# Antibody replacements at a helix and loops of a molybdopterin synthase sulfur carrier subunit

The surface covered by this antibody Fv comprises a short helix, the arginine-bearing loop after it, a strand edge and a second loop. It belongs to a molybdopterin synthase sulfur carrier subunit from an unclassified Chloroflexota organism.

Target sequence: MIVHVRLHTTLRKETPQGVIDRLDLELEPGATVAEVLARLEIRPRGGSVLMAVNGKLVKGDHGLDDGDELRLVPSVSGG

Starting Fv: VH: EVQLVQSGAEVKKPGSSVKVSCKASGGSISDFSVNWVRQAPGQGLEWMGGIDPYYNVANYAQKFQGRVTITADESTSTAYMELSSLRSEDTAVYFCARLDEESGFALDIWGQGTMVTVSS VL: QSVLTQPPSASGTPGLRVTISCSGSSSYTENMSMNWYQHLPGTAPKLLIHSNSERPSGVPDRFSGSKSGTSASLAISGLQSEDEADYYCAALDIIRNRVVFGGGTKLTVL

This is the structural model for those sequences.
């Protein structure tokens, strides 16, 4: 299945080809948001990541479906 | 800095299993994903799979799906790779390596390797 | 077919420059960050280049990498006898959740 991932602010990936703020990932049926976080190596230490599937806030154990849009937003970065 | 130290060489019979350990020192294994790569004699490097210990999520190369199990024990900072139903073609050196997102998702730190010999 | 293709061998003369190519087999490889490993028999592989052209600390500046589209290259200037090794290009295919290695290039220093 394909999931459309949108990465916001500091979660965007810097590459030699530029900043990546969106990815279409191939996932096994029954994959969860946590599996996407693992693949992108997003490990919130002392903060959190807001996760929305098709505009609805979810937790890491939320199951994904083909064509879902997953938005990942860091929690407030301290300053 | 982080170092990866693997278990010692093993000699196995066909049809048995092997479990290779990979201990992280100088850092926590839950800070990175651990990947397993092997090289059979006269062959190139071959990725087998990996684990993210923070999420406890493993993934496997299609060739090894169903024969390989990759696990981690955060309390001992150790990852394990178990390969079952061994054949002579599984004779290889097995490496664990850290995958570093900041370095272009490169395998920047490698264990010393574990020779596994499968003989009939 | 291999996702990343390398020549099986290359040779160079001490003091001169050699290049090792790595070609991606399809257009999606344009977006991969290419990494290069040196592998001396009996040792663990060593990361030489990451992110197409970046050298980790401790890697001499005579090693350089480049990438244009689906094609990547490792260059070694001032070639030394200890550079005789196997060289692998590699990348994370994050979309398909796999690490991909080229077939490797055996470099001989003559």
């Amino acid at each position: 299945m394909i999931v459309h991932v949108r990465l916001h602010t500091t979660l965007r990936k810097e590459t030699p080809q530029g900043v990546i703020d969106r990815l279409d990932l191939e996932l096994e049926p029954g994959a969860t948001v946590a599996e996407v976080l693992a693949r992108l190596e997003i490990r919130p230490r002392g903060g959190s990541v807001l996760m929305a599937v098709n505009g609805k806030l979810v937790k890491g154990d939320h199951g994904l479906d083909d064509g879902d849009e997953l938005r990942l937003v860091p929690s407030v970065s301290g300053g | 800095e982080v170092q990866l130290v693997q278990s010692g060489a093993e000699v196995k019979k066909p049809g048995s299993s092997v479990k290779v350990s990979c201990k992280a020192s100088g850092g926590s294994i839950s800070d990175f994903s651990v990947n397993w790569v092997r090289q059979a004699p006269g062959q190139g490097l071959e990725w087998m799979g990996g684990i993210d210990p923070y999420y406890n999520v493993a993934n496997y190369a299609q060739k090894f799906q169903g024969r390989v199990t990759i696990t981690a024990d955060e309390s001992t900072s150790t990852a394990y790779m178990e390969l079952s139903s061994l054949r002579s073609e599984d004779t290889a050196v097995y490496f664990c390596a850290r995958l570093d997102e900041e370095s272009g998702f490169a395998l920047d730190i490698w264990g010393q390797g574990t020779m596994v010999t499968v003989s009939s | 077919q291999s996702v990343l293709t390398q020549p099986p061998s290359a040779s160079g003369t001490p003091g001169l420059r050699v290049t090792i190519s790595c070609s991606g087999s399809s257009s999606y490889t344009e977006n991969m960050s290419m990494n290069w490993y040196q592998h001396l028999p009996g040792t663990a592989p060593k990361l030489l280049i990451h992110s197409n052209s970046e050298r980790p600390s401790g890697v001499p500046d005579r090693f350089s990498g480049s990438k244009s589209g689906t094609s990547a290259s490792l260059a070694i200037s001032g070639l030394q006898s200890e550079d005789e090794a196997d060289y692998y290009c590699a990348a994370l295919d994050i979309i398909r959740n796999r690490v991909v290695f080229g077939g490797g290039t055996k470099l001989t220093v003559l």

All structures and binding changes described here are computed predictions, not measurements. Antibody residues carry H: (heavy) or L: (light) and are numbered sequentially along each chain, while target residues have no prefix. Each variant is built on, and compared with, the best design so far.

## H:Ser33Gly

This variant is strongly disfavored by the calculation. H:Ser33, in CDR-H1, only grazes Glu41 and Arg43, yet glycine leaves the complex without a reliable predicted placement. Contacts explain little here, though glycine may loosen the loop.

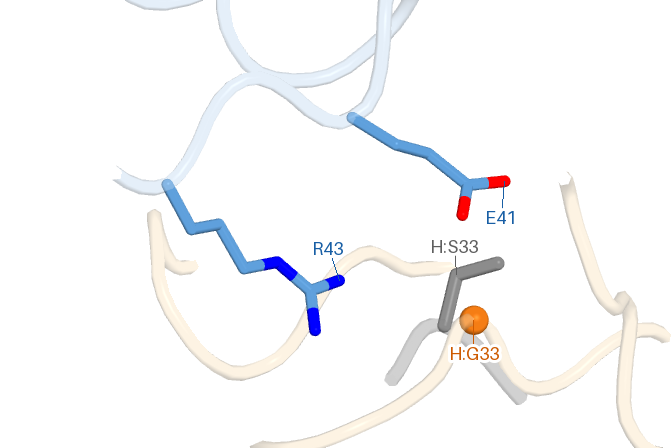
H:Ser33Gly beside Glu41 and Arg43, with the old side chain in gray, the new in orange and target residues in blue. Throughout, dashed lines are the polar contacts of just the one model drawn; the discussion ignores those that don't recur across predictions.

## H:Tyr54Trp

Tryptophan makes a poorer predicted binder. The CDR-H2 tyrosine lies against Arg43, Pro44 and Arg45 and hydrogen-bonds to the Pro44 backbone. Tryptophan, which yields no trustworthy pose, is bulkier and lacks the hydroxyl, so aromatic character alone seems insufficient.

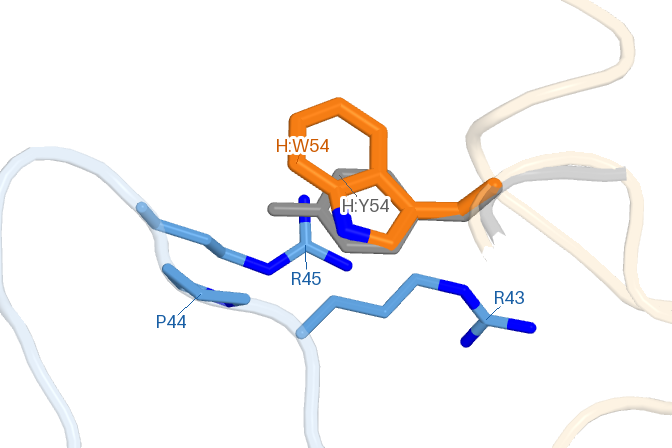
H:Tyr54Trp with Arg43, Pro44 and Arg45.

## H:Phe105Tyr/L:Ile95Thr

The pair comes out about level in the prediction and is not kept. Either ring at H:105, in CDR-H3, rests on Glu41. In CDR-L3, threonine preserves isoleucine's packing on Glu26 and its backbone hydrogen bonds to Glu26 and Arg39, adding a bond to the Asp24 backbone. Main-chain bonds can survive a side-chain change, which may explain the tolerance.

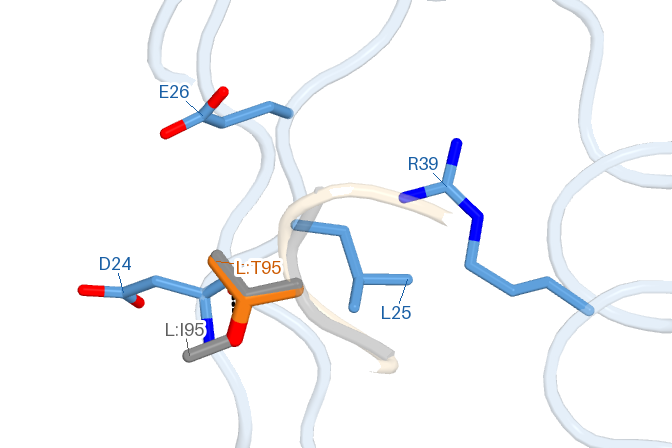
L:Ile95Thr with Asp24, Leu25, Glu26 and Arg39.

## H:Tyr55Met

Methionine is expected to reduce affinity sharply. H:Tyr55, in CDR-H2, covers Leu37, Ala38 and Ile42 and hydrogen-bonds to the Ile42 backbone. The variant cannot be placed with confidence, plausibly because a flexible thioether supplies neither the flat ring nor the hydroxyl.

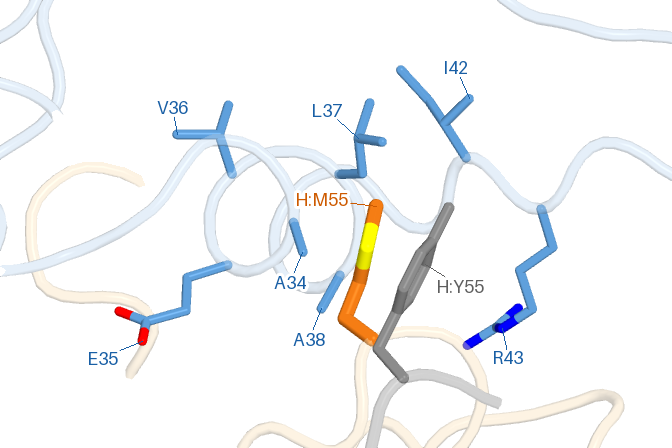
H:Tyr55Met laid onto the earlier design's pose, near Leu37, Ala38, Ile42 and their neighbors.

## H:Asp31Asn/H:Phe32Leu

These CDR-H1 replacements come out far behind in the prediction, with no dependable pose. H:Asp31 forms a salt bridge with Arg45 and a backbone hydrogen bond to Arg43, which H:Phe32 just brushes. Losing the negative charge is a plausible cause, but leucine could also disturb the loop.

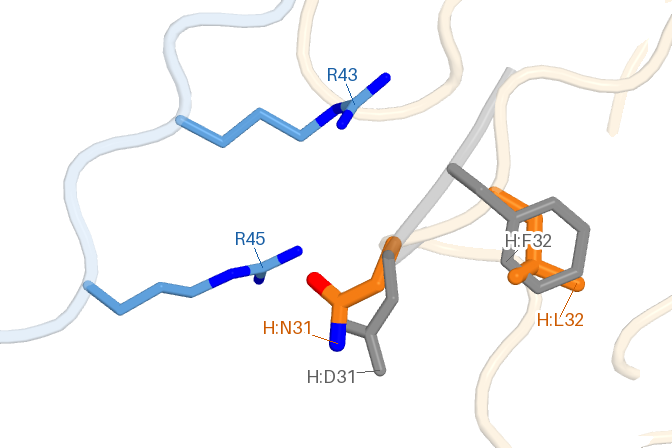
H:Asp31Asn/H:Phe32Leu laid onto the earlier design's pose, with Arg43 and Arg45.

## H:Phe32Tyr/L:Glu30Ile

The calculation disfavors this combination, and its binding mode is uncertain. H:Phe32 has only marginal contact with Arg43, as does L:Glu30, in CDR-L1, with Gln17. Those contacts do not explain the loss or say which replacement causes it.

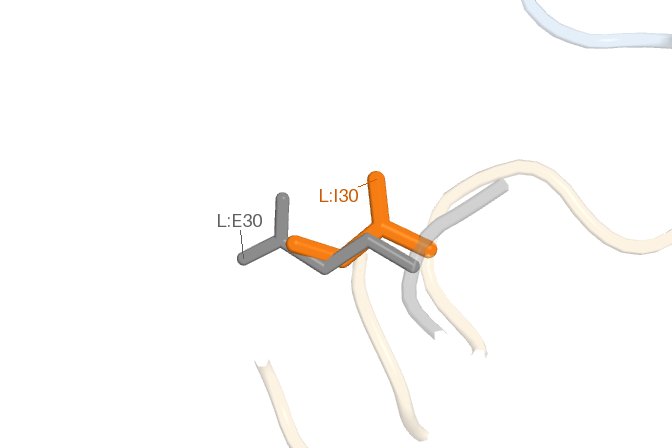
L:Glu30Ile, with no target residue close enough to be drawn.

## H:Tyr55Ile

Isoleucine gives a much poorer predicted binder, again without a credible pose. Like methionine, it is hydrophobic but cannot reproduce the side-chain hydrogen bond to Ile42 or the ring's spread over Leu37 and Ala38. Hydrophobicity alone appears inadequate.

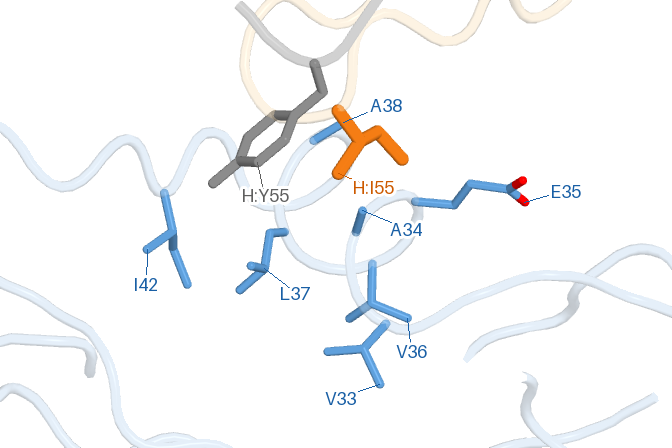
H:Tyr55Ile laid onto the earlier design's pose, by the target stretch Val33 to Ala38 and Ile42.

## L:Ser33Asp

A large drop in affinity is expected. This CDR-L1 serine lightly contacts Thr15, Pro16 and Gln17, and with aspartate the docking becomes unreliable. There may be too little room for a larger, charged group beside that loop.

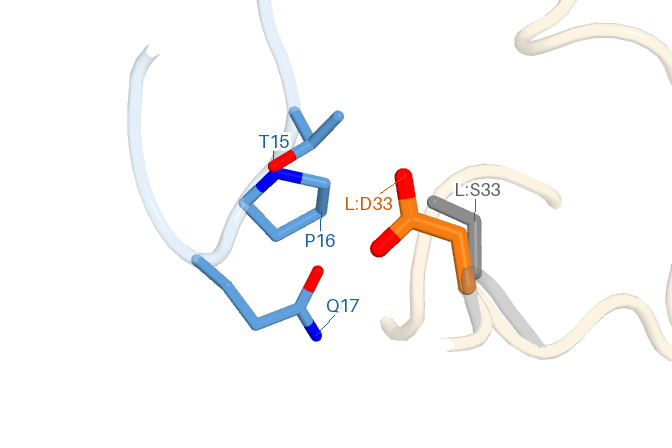
L:Ser33Asp laid onto the earlier design's pose, with Thr15, Pro16 and Gln17.

## H:Phe32Tyr

On its own, this replacement comes out behind in the prediction and gives no secure pose. It could therefore account for the earlier loss alongside L:Glu30Ile. Since phenylalanine scarcely reaches Arg43, the added hydroxyl may be upsetting the antibody's own packing.

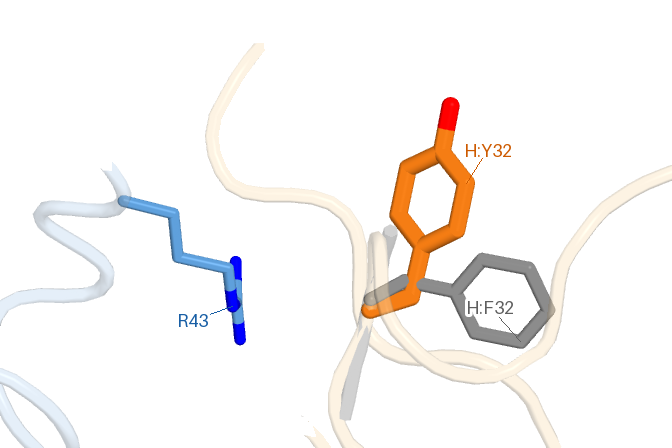
H:Phe32Tyr near Arg43.

## H:Val57Ile/L:Asn31Gln

The calculation favors this pair, and both replacements are carried forward. In CDR-H2, valine packs against Glu35 and Ala38, whereas the longer isoleucine meets Ala34 and Glu35. In CDR-L1, either amide merely skims Gln17. A better fit on the helix is plausible, but neither replacement is tested alone.

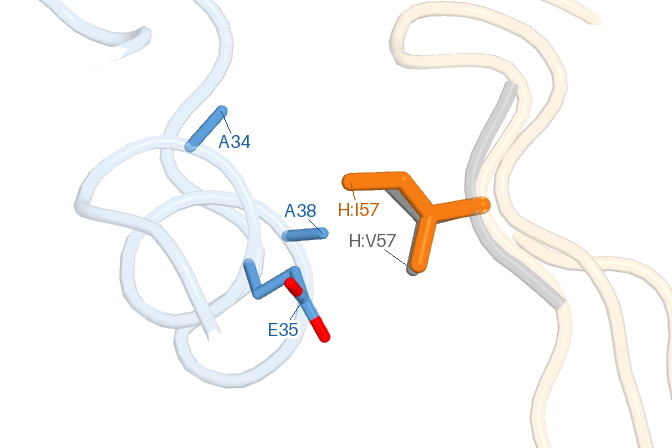
H:Val57Ile with Ala34, Glu35 and Ala38.

## L:Asn97Gly

Glycine is expected to enhance affinity and joins the best design so far. The CDR-L3 asparagine leans on Arg39, while glycine hardly reaches it. Less contact does not itself explain a gain; perhaps backbone freedom helps neighboring L:Ile94 and L:Ile95 engage that arginine.

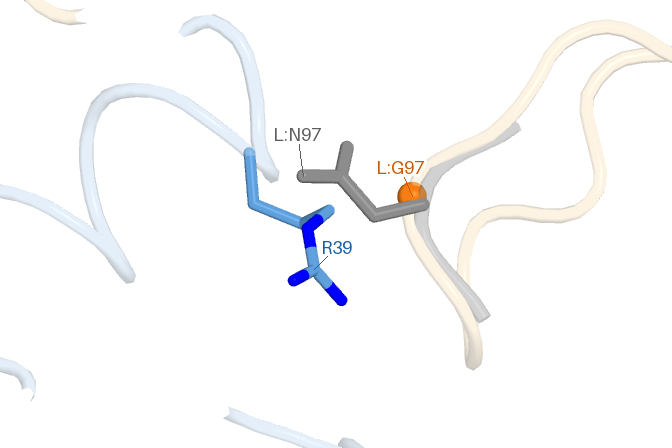
L:Asn97Gly beside Arg39.

## L:Ile95Tyr/L:Arg96Ile

This variant is a far poorer predicted binder and has no convincing pose. L:Ile95 makes backbone hydrogen bonds to Glu26 and Arg39, and L:Arg96 forms a salt bridge with Glu26. Isoleucine cannot supply that charge and tyrosine may crowd the strand edge, but their effects cannot be separated.

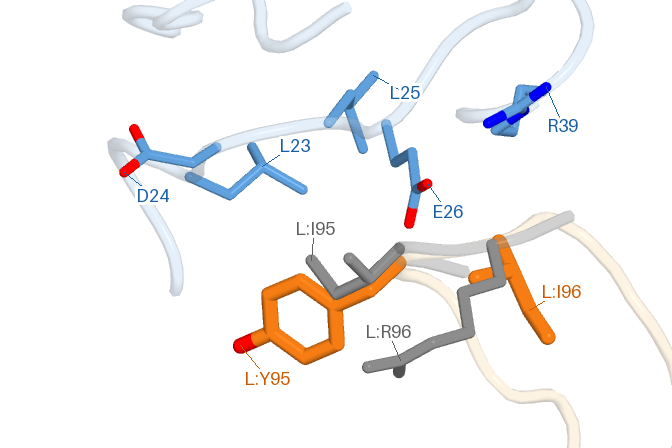
L:Ile95Tyr/L:Arg96Ile with Leu23 to Glu26 and Arg39.

## H:Tyr54Ile/L:Ser51Thr

The pair falls well behind in the prediction, leaving the placement unresolved. Isoleucine removes the ring lying along Arg43, Pro44 and Arg45, while L:Ser51, in CDR-L2, has only slight contact with Pro16. Together with the tryptophan result, this suggests a need for tyrosine at H:54, though threonine may contribute.

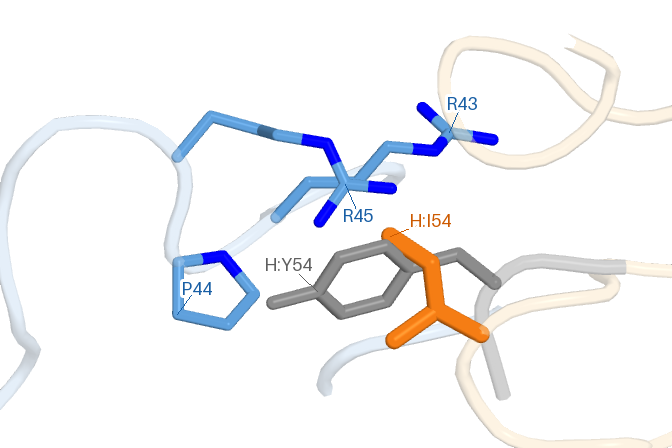
H:Tyr54Ile with Arg43, Pro44 and Arg45.

## L:Ser33Gly

This replacement is strongly favored by the calculation and is kept. Glycine still brushes Pro16 and Gln17, though no longer Thr15. The larger changes occur elsewhere: L:Met32 now packs against Thr15 and H:Phe105 against Lys13. Meanwhile, H:Asp52 is no longer close to the like-charged Glu41, and H:Glu101 stops packing on it. Removing the side chain seems to let the whole Fv settle differently.

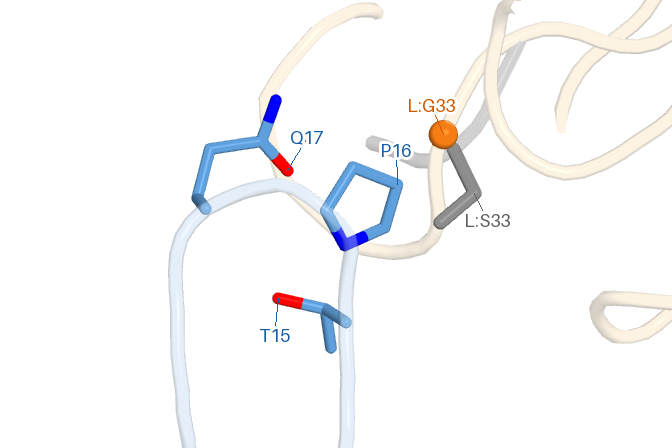
L:Ser33Gly with Thr15, Pro16 and Gln17.

## H:Tyr55Pro

Proline is expected to cut affinity substantially. Tyrosine at this stage covers Ala34, Leu37 and Ala38 and bonds to the Ile42 backbone, whereas proline only grazes the two alanines. H:Ile57 gains contact with Ala38, but H:Tyr54 loses its hydrogen bond to Pro44. Once again, the ring and hydroxyl appear hard to replace.

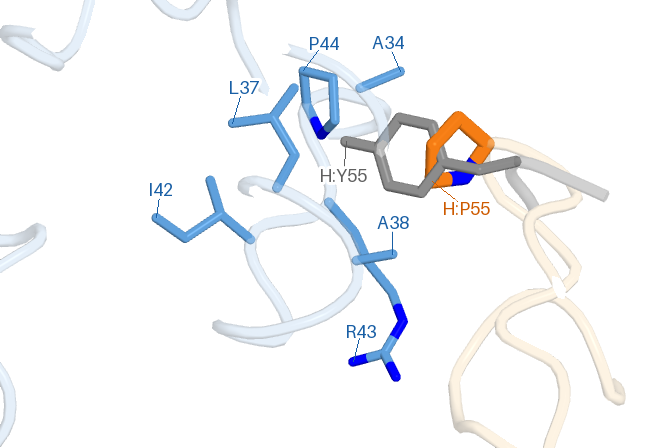
H:Tyr55Pro with Ala34, Leu37, Ala38 and Ile42 to Pro44.

## L:Ile94Thr

The calculation heavily disfavors threonine. Isoleucine packs against Arg39 and Leu40 and makes a backbone hydrogen bond to Arg39. The smaller, polar threonine only skims these residues, Leu23 and Leu25, suggesting that this patch needs hydrophobic bulk. Although L:Gln31 gains a backbone bond to Thr15, L:Met32 loses its packing there and H:Asp52 again approaches Glu41.

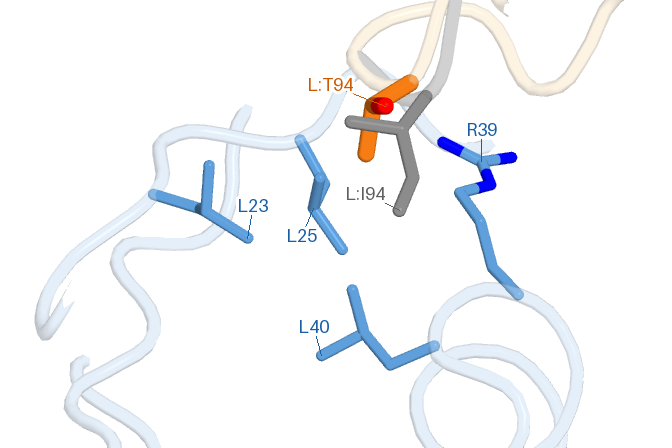
L:Ile94Thr with Leu23, Leu25, Arg39 and Leu40.

## L:Gly33Ala

Alanine comes out far behind in the prediction. It just touches Pro16, where glycine brushes both Pro16 and Gln17. The L:Met32 contact with Thr15 and the H:Phe105 contact with Lys13 disappear, and H:Glu101 returns to Glu41. Much of glycine's rearrangement is thus undone, suggesting that even a methyl group is too much.

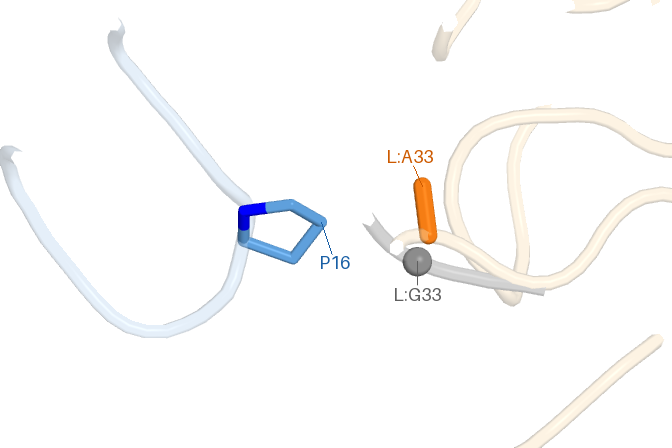
L:Gly33Ala beside Pro16.

## L:Gly97Pro

Proline makes a much poorer predicted binder. It packs on Arg39 more than glycine does, but L:Ile94 loses both its packing and its backbone hydrogen bond there. New contacts from H:Tyr55 to Ile42 and L:Gln31 to Thr15 do not compensate. As with asparagine, a side chain against Arg39 seems less useful than a flexible backbone.

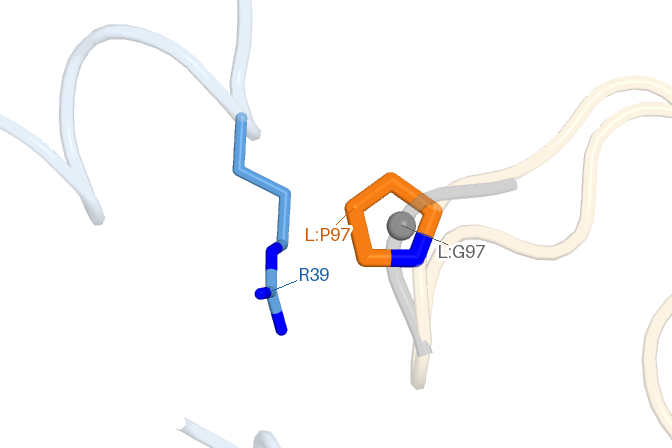
L:Gly97Pro beside Arg39.

## The final design and what the target wants

The best design overall carries H:Val57Ile/L:Asn31Gln/L:Ser33Gly/L:Asn97Gly. It is a far better predicted binder than the start, with a confidently modelled interface.

Final Fv: VH: EVQLVQSGAEVKKPGSSVKVSCKASGGSISDFSVNWVRQAPGQGLEWMGGIDPYYNIANYAQKFQGRVTITADESTSTAYMELSSLRSEDTAVYFCARLDEESGFALDIWGQGTMVTVSS VL: QSVLTQPPSASGTPGLRVTISCSGSSSYTEQMGMNWYQHLPGTAPKLLIHSNSERPSGVPDRFSGSKSGTSASLAISGLQSEDEADYYCAALDIIRGRVVFGGGTKLTVL

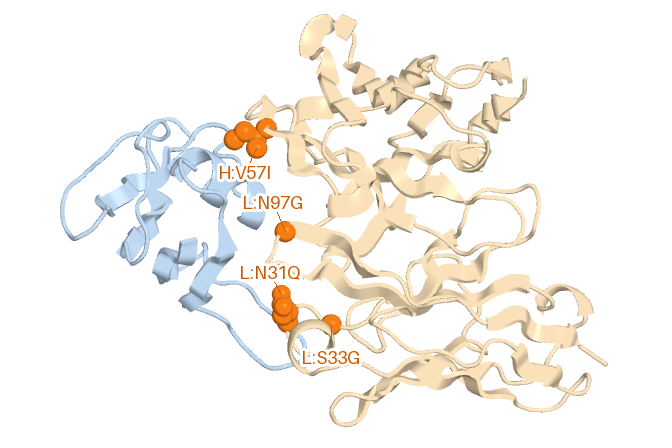
The final complex, with the target in pale blue, the binder in pale orange and side chains that differ from the start as orange spheres.

The predictions favor tyrosines at H:54 and H:55, where rings cover the helix and following loop while hydrogen-bonding to the target backbone. They also favor hydrophobic bulk at L:94 against Arg39 and Leu40, and glycine at L:33 and L:97. Isoleucine at H:57 and glutamine at L:31 are supported only as a pair.

The modelled interface also matches charges: H:Asp31 with Arg45, H:Asp52 with Arg43, H:Glu101 with Lys13 and L:Arg96 with Glu26. None is tested in isolation, but all are sensible to keep, as is the backbone pairing of L:95 with Glu26.

The calculations argue against replacing either tyrosine, putting a smaller polar residue at L:94, adding a side chain at L:33 or stiffening L:97 with proline. They also favor leaving H:Phe32 and H:Ser33 in place, despite how little these touch the target.